# Fitting a minibinder to a Pedobacter response regulator

How can a small protein cover an oily patch while also satisfying the charges around it? This site on a Pedobacter response regulator mixes methionines and other nonpolar side chains with aspartates, glutamates and lysines. Our binder is a 65-residue miniprotein that faces it with its second and third helices.

Target sequence: MKNIILVVDDDSMVLFIHEMVIEESNLTAKTEYFLSAGDALHRIAAESDSDACFLIFLDINMPILNGWQMLERLSVHQKREKIHVVMVSSSIDQVDVEMADSNDMVLNYLSKPLKEEDLERLKEDKLLAPFFTANT

Starting binder: NSFLYMLSSEQLLPLVIPGYLRYRAVKADGEATDEDIQEAKDTLYYFIDVLVENRARVKARAAQQ

Backbone model:
Amino acid sequence: MKNIILVVDDDSMVLFIHEMVIEESNLTAKTEYFLSAGDALHRIAAESDSDACFLIFLDINMPILNGWQMLERLSVHQKREKIHVVMVSSSIDQVDVEMADSNDMVLNYLSKPLKEEDLERLKEDKLLAPFFTANT
Amino acid sequence: NSFLYMLSSEQLLPLVIPGYLRYRAVKADGEATDEDIQEAKDTLYYFIDVLVENRARVKARAAQQ
């Protein structure tokens, strides 16, 4: 069983901040960082023949393929039930909340920046707890 | 301070890094109280919040074309 965390944001300063926060959370699961939705999708496709499960912290506003468009691509994935998404936004918007609620792959909708408290609350979710535990 | 919201990302990032290092140092200090740790954390996350808000504004302005 392979549990992989992906953090996707087109802003390298935001990725640096999120890496810093994740390091202080004592996460032991492998976390990988991507500047684009395309690169993240390619990474997921590389695991198509494995027993991998993904937790994705997904930025909404990205060029070329935005977070909602990436989510649409994930919705048709053959193993979509092994993919869990947390949408991450610079501000909370009612339209975005409704879009997040309408997609069963999206387990939560958080504001930037990710904070240690956010990660601690996610660890309490039965579906997400394995991603915050060491791969043993 | 409202003054920090006027700084560029390049000016804000040098505030974040020392704040992070201080937060780590305070957490490792056997003499630090929970209040000392929380103060260091709150200071760090204040700088982080300002920087992240700046990044959102830069992104929004770029999209207005």
């Amino acid at each position: 069983m392979k549990n992989i965390i992906l953090v996707v944001d087109d802003d390298s300063m935001v990725l640096f901040i999120h890496e810093m926060v994740i390091e202080e959370s004592n996460l032991t699961a492998k976390t990988e960082y991507f500047l684009s939705a395309g690169d993240a999708l390619h990474r997921i496709a590389a695991e198509s023949d494995s027993d991998a499960c993904f937790l994705i912290f997904l930025d909404i506003n990205m060029p070329i393929l935005n977070g909602w468009q990436m989510l649409e691509r994930l919705s048709v994935h053959q193993k979509r039930e092994k993919i869990h998404v947390v949408m991450v936004s610079s501000s909370i918007d009612q339209v975005d909340v409704e879009m997040a609620d309408s997609n069963d792959m999206v387990l939560n909708y958080l504001s930037k920046p990710l904070k240690e408290e956010d990660l601690e609350r996610l660890k309490e979710d039965k579906l997400l707890a394995p991603f915050f535990t060491a791969n043993t | 301070n409202s003054f920090l919201y006027m700084l560029s990302s390049e000016q804000l990032l040098p505030l974040v890094i020392p704040g992070y290092l201080r937060y780590r140092a305070v957490k490792a200090d056997g003499e630090a109280t929970d209040e000392d740790i929380q103060e260091a954390k709150d200071t760090l996350y204040y700088f982080i919040d300002v920087l992240v808000e700046n990044r959102a504004r830069v992104k929004a302005r770029a999209a207005q074309q």

Every structure and binding effect here is a computed estimate, and none has been measured. Edits always refer to the binder. Each mutant is built on and compared with the baseline, the best design so far.

## Y20Q and V52L

Problem. Binder Y20 rests on target M20 and E24, hydrogen-bonding to E24, while V52 meets target K112 and P113. Are Y20Q and V52L predicted to give the target a stronger partner?

Solution. No, a weaker one, so the baseline stays. L52 additionally reaches target V14, but Q20 keeps only target M20, and binder D49 loses its salt bridge to target K115. The lost polar contacts may outweigh the added packing.

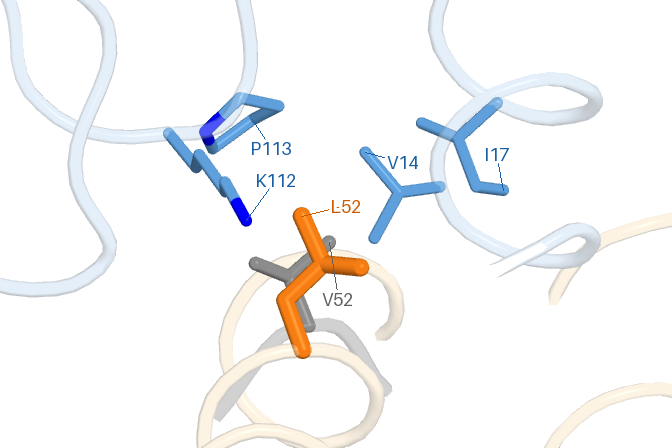
V52L beside target V14, I17, K112 and P113, with the old side chain gray, the new one orange and target residues blue. The close-ups each come from a single predicted structure, whose polar contacts are dashed; a bond that most other predictions lack is treated as absent in the text.

## L13G and Y20H

Problem. Binder L13 lies against target F16, and Y20 against target M20 and E24. Should the L13G, Y20H mutant be tagged better, worse or a tie?

Solution. Much worse in predicted binding, with no reliable placement on the target. Glycine removes a nonpolar side chain and tends to loosen helices, which could contribute, although histidine may share the blame.

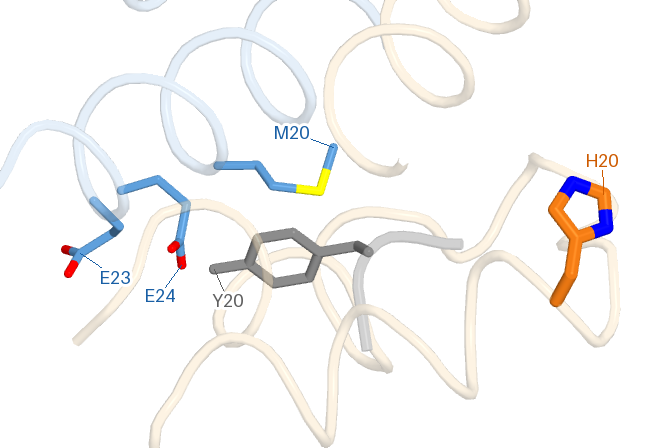
Y20H overlaid on the baseline pose, near target M20, E23 and E24.

## K41L and D49Q

Problem. Binder K41 touches target E116 and pairs with E117; binder D49 pairs with target K115. Weaker or stronger: the binder with K41L and D49Q?

Solution. Far weaker, by prediction. L41 only grazes target E116, and Q49 only brushes target K112 and P113. Neutral side chains cannot form the original salt bridges, a likely cause of the decline.

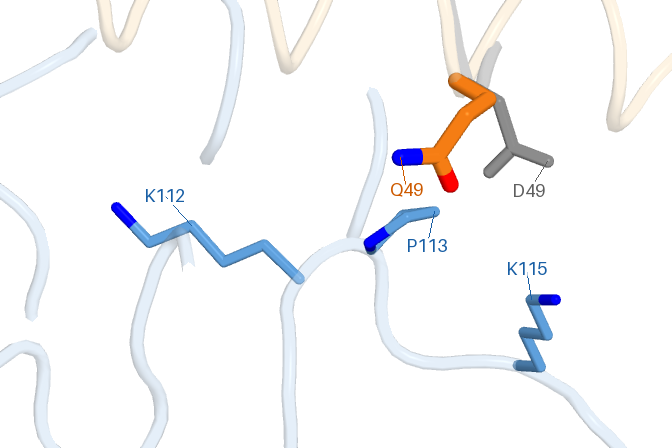
D49Q with target K112, P113 and K115.

## Y23E and L51Y

Problem. Binder Y23 leans on and hydrogen-bonds to target E116, and L51 contacts target I17. Is predicted binding preserved, improved or reduced following Y23E and L51Y?

Solution. Greatly reduced, and no dependable pose emerges. Glutamate might repel target E116, while tyrosine might crowd target I17.

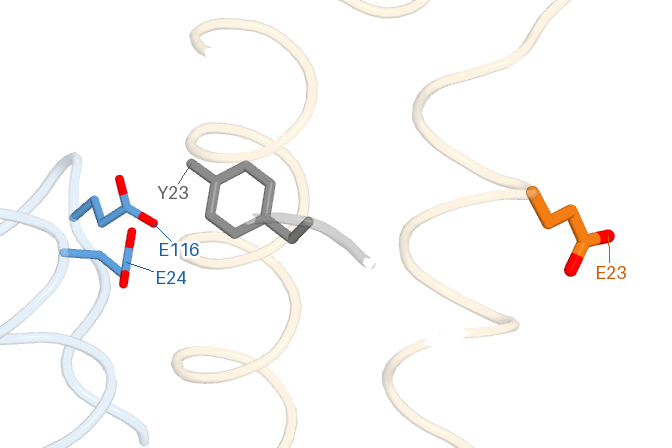
Y23E overlaid on the baseline pose, near target E24 and E116.

## Y20M and R55Q

Problem. Binder Y20 contacts target M20 and E24. R55 lies across target D11, M13 and V14, forming a salt bridge with D11. Is the Y20M, R55Q mutant expected to keep, gain or lose binding?

Solution. It is likely to lose a great deal. The new methionine preserves the packing but not the hydrogen bond. Q55 touches target M13 and hydrogen-bonds to D11, yet gives up V14 and the salt bridge. Weaker attraction to both acidic patches may explain this.

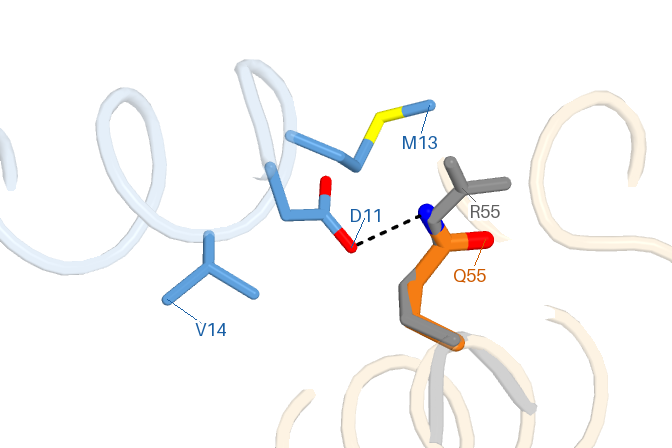
R55Q with target D11, M13 and V14.

## S9H and Y20R

Problem. Binder S9 touches target M13, and Y20 hydrogen-bonds to target E24 while resting on M20. What is the call on S9H with Y20R: keep, cut or indifferent?

Solution. Cut; predicted binding worsens. R20 retains target M20 and forms salt bridges with E23 and E24. However, H9 makes no lasting contact, and binder R55 slips off target V14. Those losses may offset the new charge pairing.

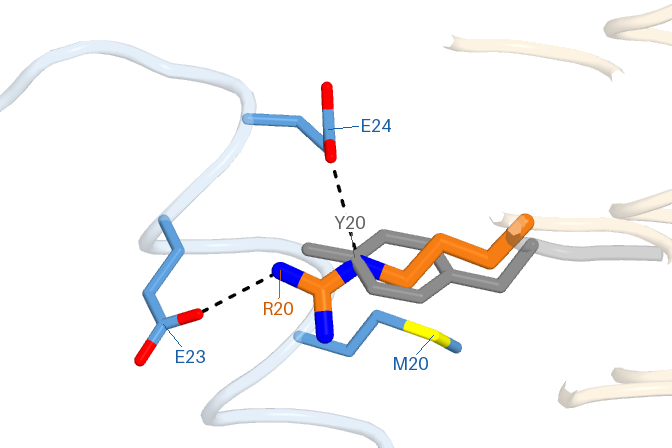
Y20R with target M20, E23 and E24.

## L51D and R55D

Problem. Binder L51 contacts target I17, and R55 pairs with target D11 while covering M13 and V14. Do L51D and R55D make a stronger predicted partner?

Solution. No, a much weaker one. D51 touches target M13 but sits near D11, and D55 approaches target D10 and D11. Repulsion between these acids is the probable cause. Binder L13 and V16 also shift from target F16 and M20 onto M13.

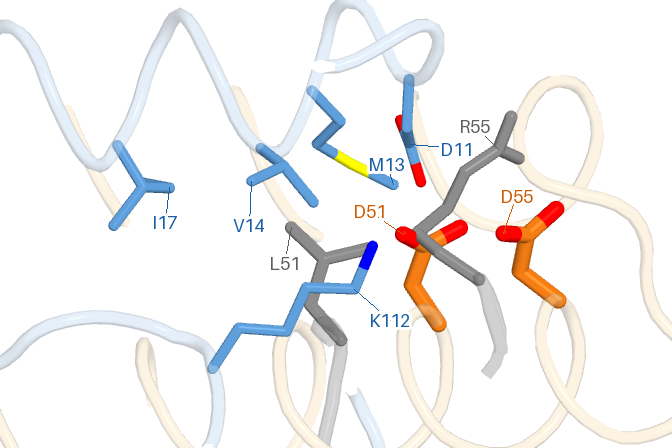
R55D and L51D with target D11, M13, V14, I17 and K112.

## L51I and A56K

Problem. Binder L51 meets target I17, while A56 hardly reaches target S90. Is L51I with A56K better, worse or a tie?

Solution. Worse, as modelled. I51 still meets target I17, K56 settles against target S90, and binder K41 gains a salt bridge to target E116. These contacts do not explain the decline.

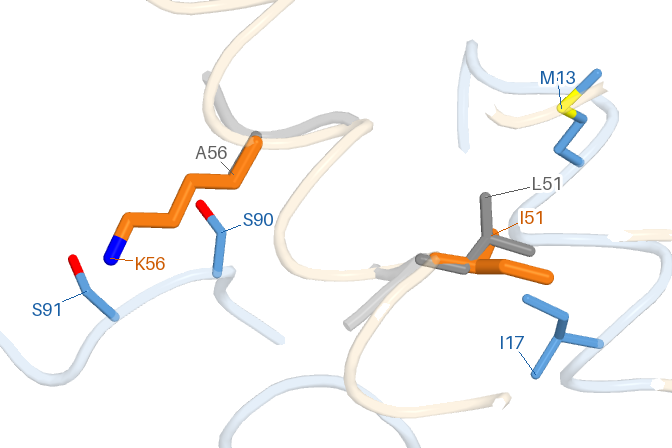
L51I and A56K with target M13, I17, S90 and S91.

## Y45I and L51K

Problem. Binder Y45 rests on target V21 and K115 and hydrogen-bonds to E116; L51 contacts target I17. Weaker or stronger with Y45I and L51K?

Solution. Predicted to be far weaker, without a trustworthy pose. Isoleucine lacks tyrosine's reach and hydroxyl, and lysine would bring charge to a nonpolar contact. Either could be responsible.

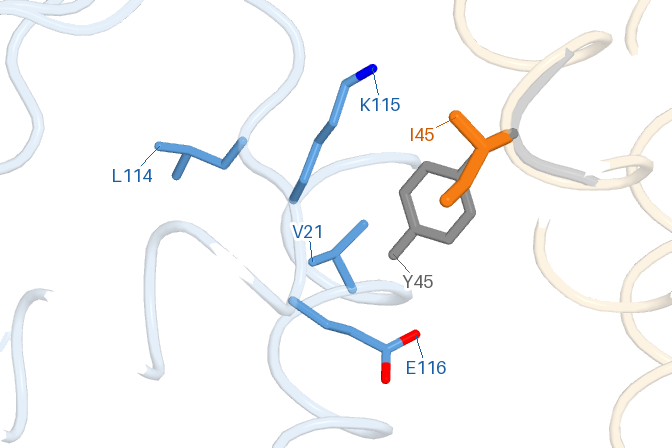
Y45I overlaid on the baseline pose, near target V21, L114, K115 and E116.

## Y5R and Y46L

Problem. Neither binder Y5, in the first helix, nor Y46, in the third, touches the target consistently. Is binding preserved, improved or reduced following Y5R and Y46L?

Solution. Improved, in the prediction, and this mutant becomes the baseline. Neither replacement makes a lasting target contact, so the interface offers no explanation. An effect on the binder's own fold is possible.

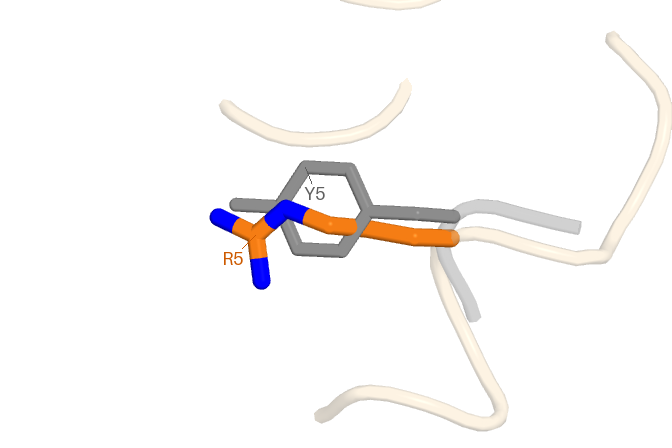
Y5R, with no target residue close enough to draw.

## P14A and Y20R

Problem. Binder P14, in the second helix, has no consistent target contact; Y20 rests on target M20 and hydrogen-bonds to E24. Should we expect P14A with Y20R to keep, gain or lose binding?

Solution. It is likely to gain, and both edits join the baseline. R20 again holds target M20 while pairing with E23 and E24. A14 stays off the target but may steady its helix. Since Y20R fared worse alongside S9H on the earlier baseline, arginine alone cannot take the credit.

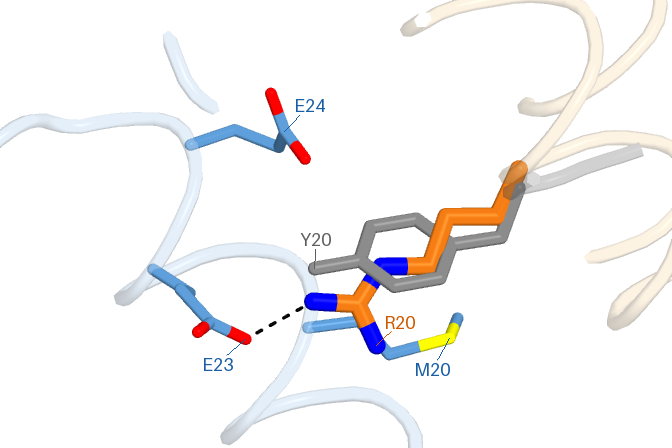
Y20R beside target M20, E23 and E24.

## R55K and K59H

Problem. Binder R55 spans target D11, M13 and V14. Binder K59, though near target K112, pairs with target D10 and D59 and hydrogen-bonds to the N61 backbone. Keep, cut or indifferent for R55K with K59H?

Solution. Cut; computed binding falls sharply. K55 retains the salt bridge to target D11 but loses V14, and H59 merely grazes target N61. Shorter and mostly neutral, histidine probably cannot serve this acidic cluster.

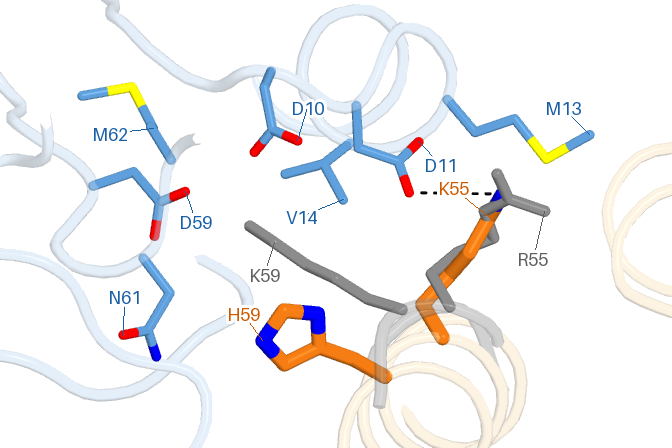
K59H and R55K with target D10, D11, M13, V14, D59 and N61.

## L13M and D49E

Problem. Binder L13 contacts target F16, and D49 pairs with target K115. Are L13M and D49E predicted to make a stronger partner?

Solution. No, a roughly equivalent one, so the baseline stays. The methionine touches target M13 as well as F16, while E49 keeps target K115 and adds P113. Both edits preserve the original chemistry, which probably explains the tolerance.

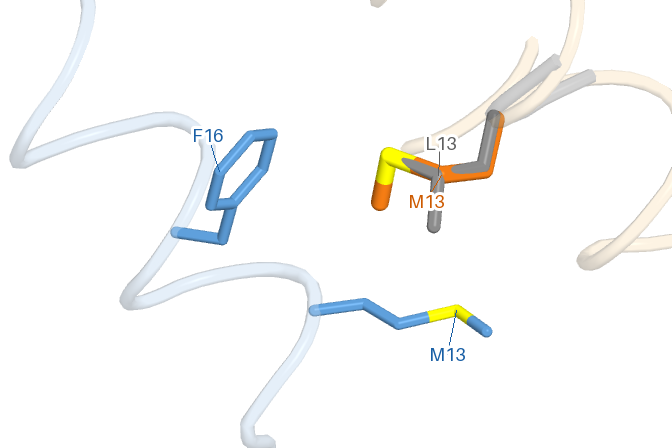
L13M with target M13 and F16.

## V16T and Y45I

Problem. Binder V16 touches target M20, while Y45 contacts target V21, K115 and E116. Which tag suits V16T with Y45I: better, worse or tie?

Solution. Far worse in computed binding. T16 moves to target I17, I45 has no lasting contact, and binder Y23 lets go of target E116. Losing both tyrosines' hold on E116 may matter, though Y45I is again not tested alone.

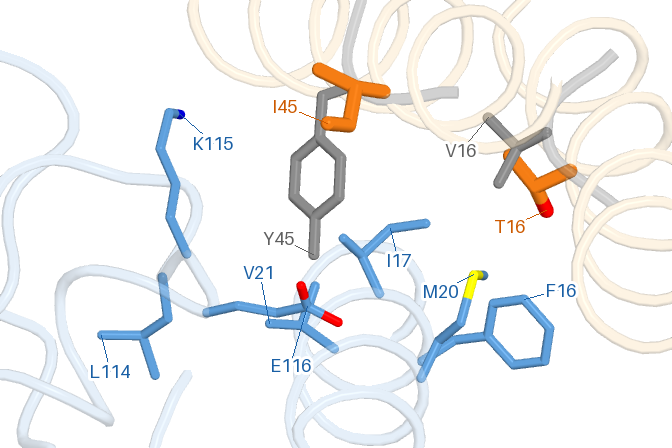
Y45I and V16T with target I17, M20, V21, K115 and E116.

## S2E and I48A

Problem. Binder S2 has no stable target contact, whereas I48 meets target I17, M20 and P113. Weaker or stronger with S2E and I48A?

Solution. Neither; predicted binding is about level, and the baseline stays. E2 remains off the target, and A48 keeps only target I17. Neighbors may compensate: binder L44 picks up target M20, V16 shifts to target I17, and R24 pairs with target E23.

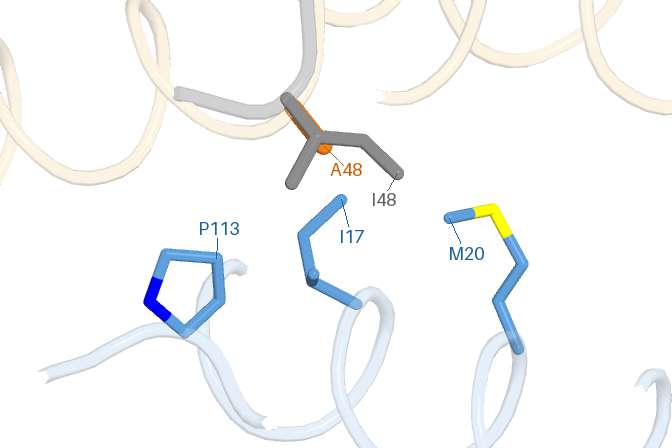
I48A with target I17, M20 and P113.

## L13Q and K41R

Problem. Binder L13 contacts target F16, and K41 pairs with target E117. Is modelled binding preserved, improved or reduced following L13Q and K41R?

Solution. Reduced. Q13 only skims target M13 and F16, while R41 brushes target E116 and loses the salt bridge to E117. Glutamine may be too polar here, and retaining a positive charge does not guarantee a pairing.

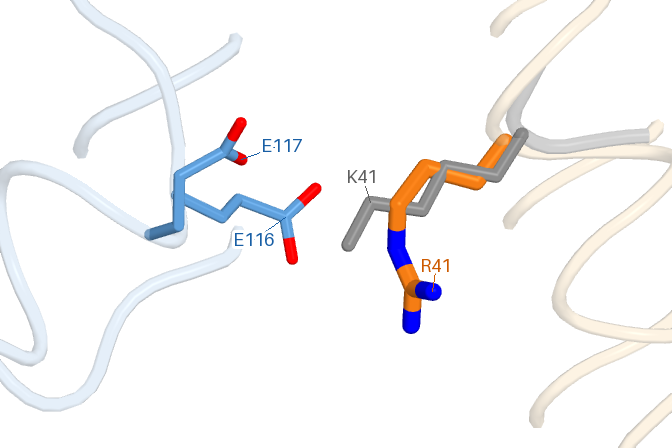
K41R with target E116 and E117.

## K27Q and Y45R

Problem. Binder K27 pairs with target E24, and Y45 contacts target V21, K115 and E116. Is the K27Q, Y45R mutant expected to keep, gain or lose binding?

Solution. It is likely to lose heavily, and its placement is uncertain. Glutamine removes a charge facing target E24, while arginine may replace the aromatic ring poorly beside target V21 and K115.

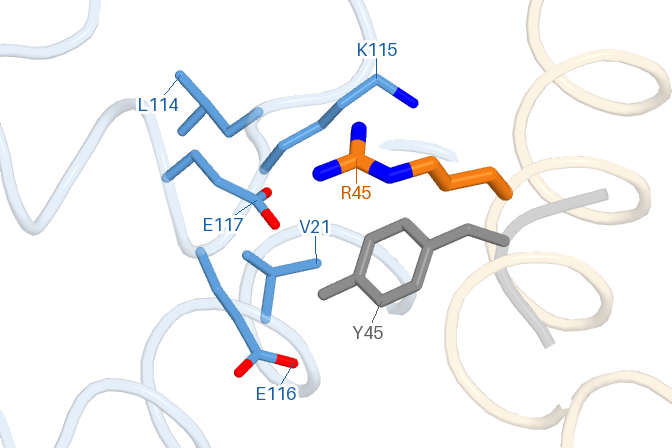
Y45R overlaid on the baseline pose, near target V21, K115, E116 and E117.

## What this target wants

The best design carries Y5R, P14A, Y20R and Y46L. Its predicted binding is far better than the starting binder's, and its interface is modelled with confidence.

Final binder: NSFLRMLSSEQLLALVIPGRLRYRAVKADGEATDEDIQEAKDTLYLFIDVLVENRARVKARAAQQ

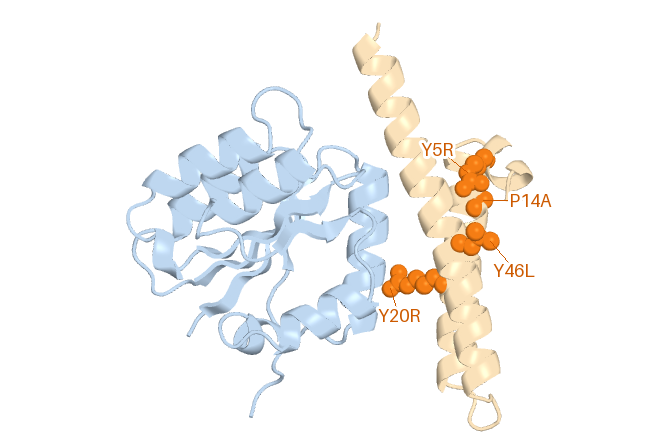
The final complex, with the target pale blue, the binder pale orange and side chains that differ from the start as orange spheres.

Because edits come in pairs, individual preferences remain inferences. The predictions favor nonpolar side chains over the target's oily patch: binder leucine or methionine at 13 against target F16, V16 against target M20, and L51 against target I17. Binder position 48 can shrink, at least alongside S2E.

Around that patch, they favor complementary charges. Binder R55 and K59 serve target D10, D11 and D59; binder R20, R24 and K27 face target E23 and E24; and binder K41 pairs with target E117. An acid at binder position 49 suits target K115, while binder Y23 and Y45 combine packing with hydrogen bonds to target E116.

The predictions argue against neutralizing those charges, placing acids near target D10 and D11, putting charge at binder position 51, or replacing Y45. Positions away from the interface also deserve attention, since predicted binding can improve without any new contact.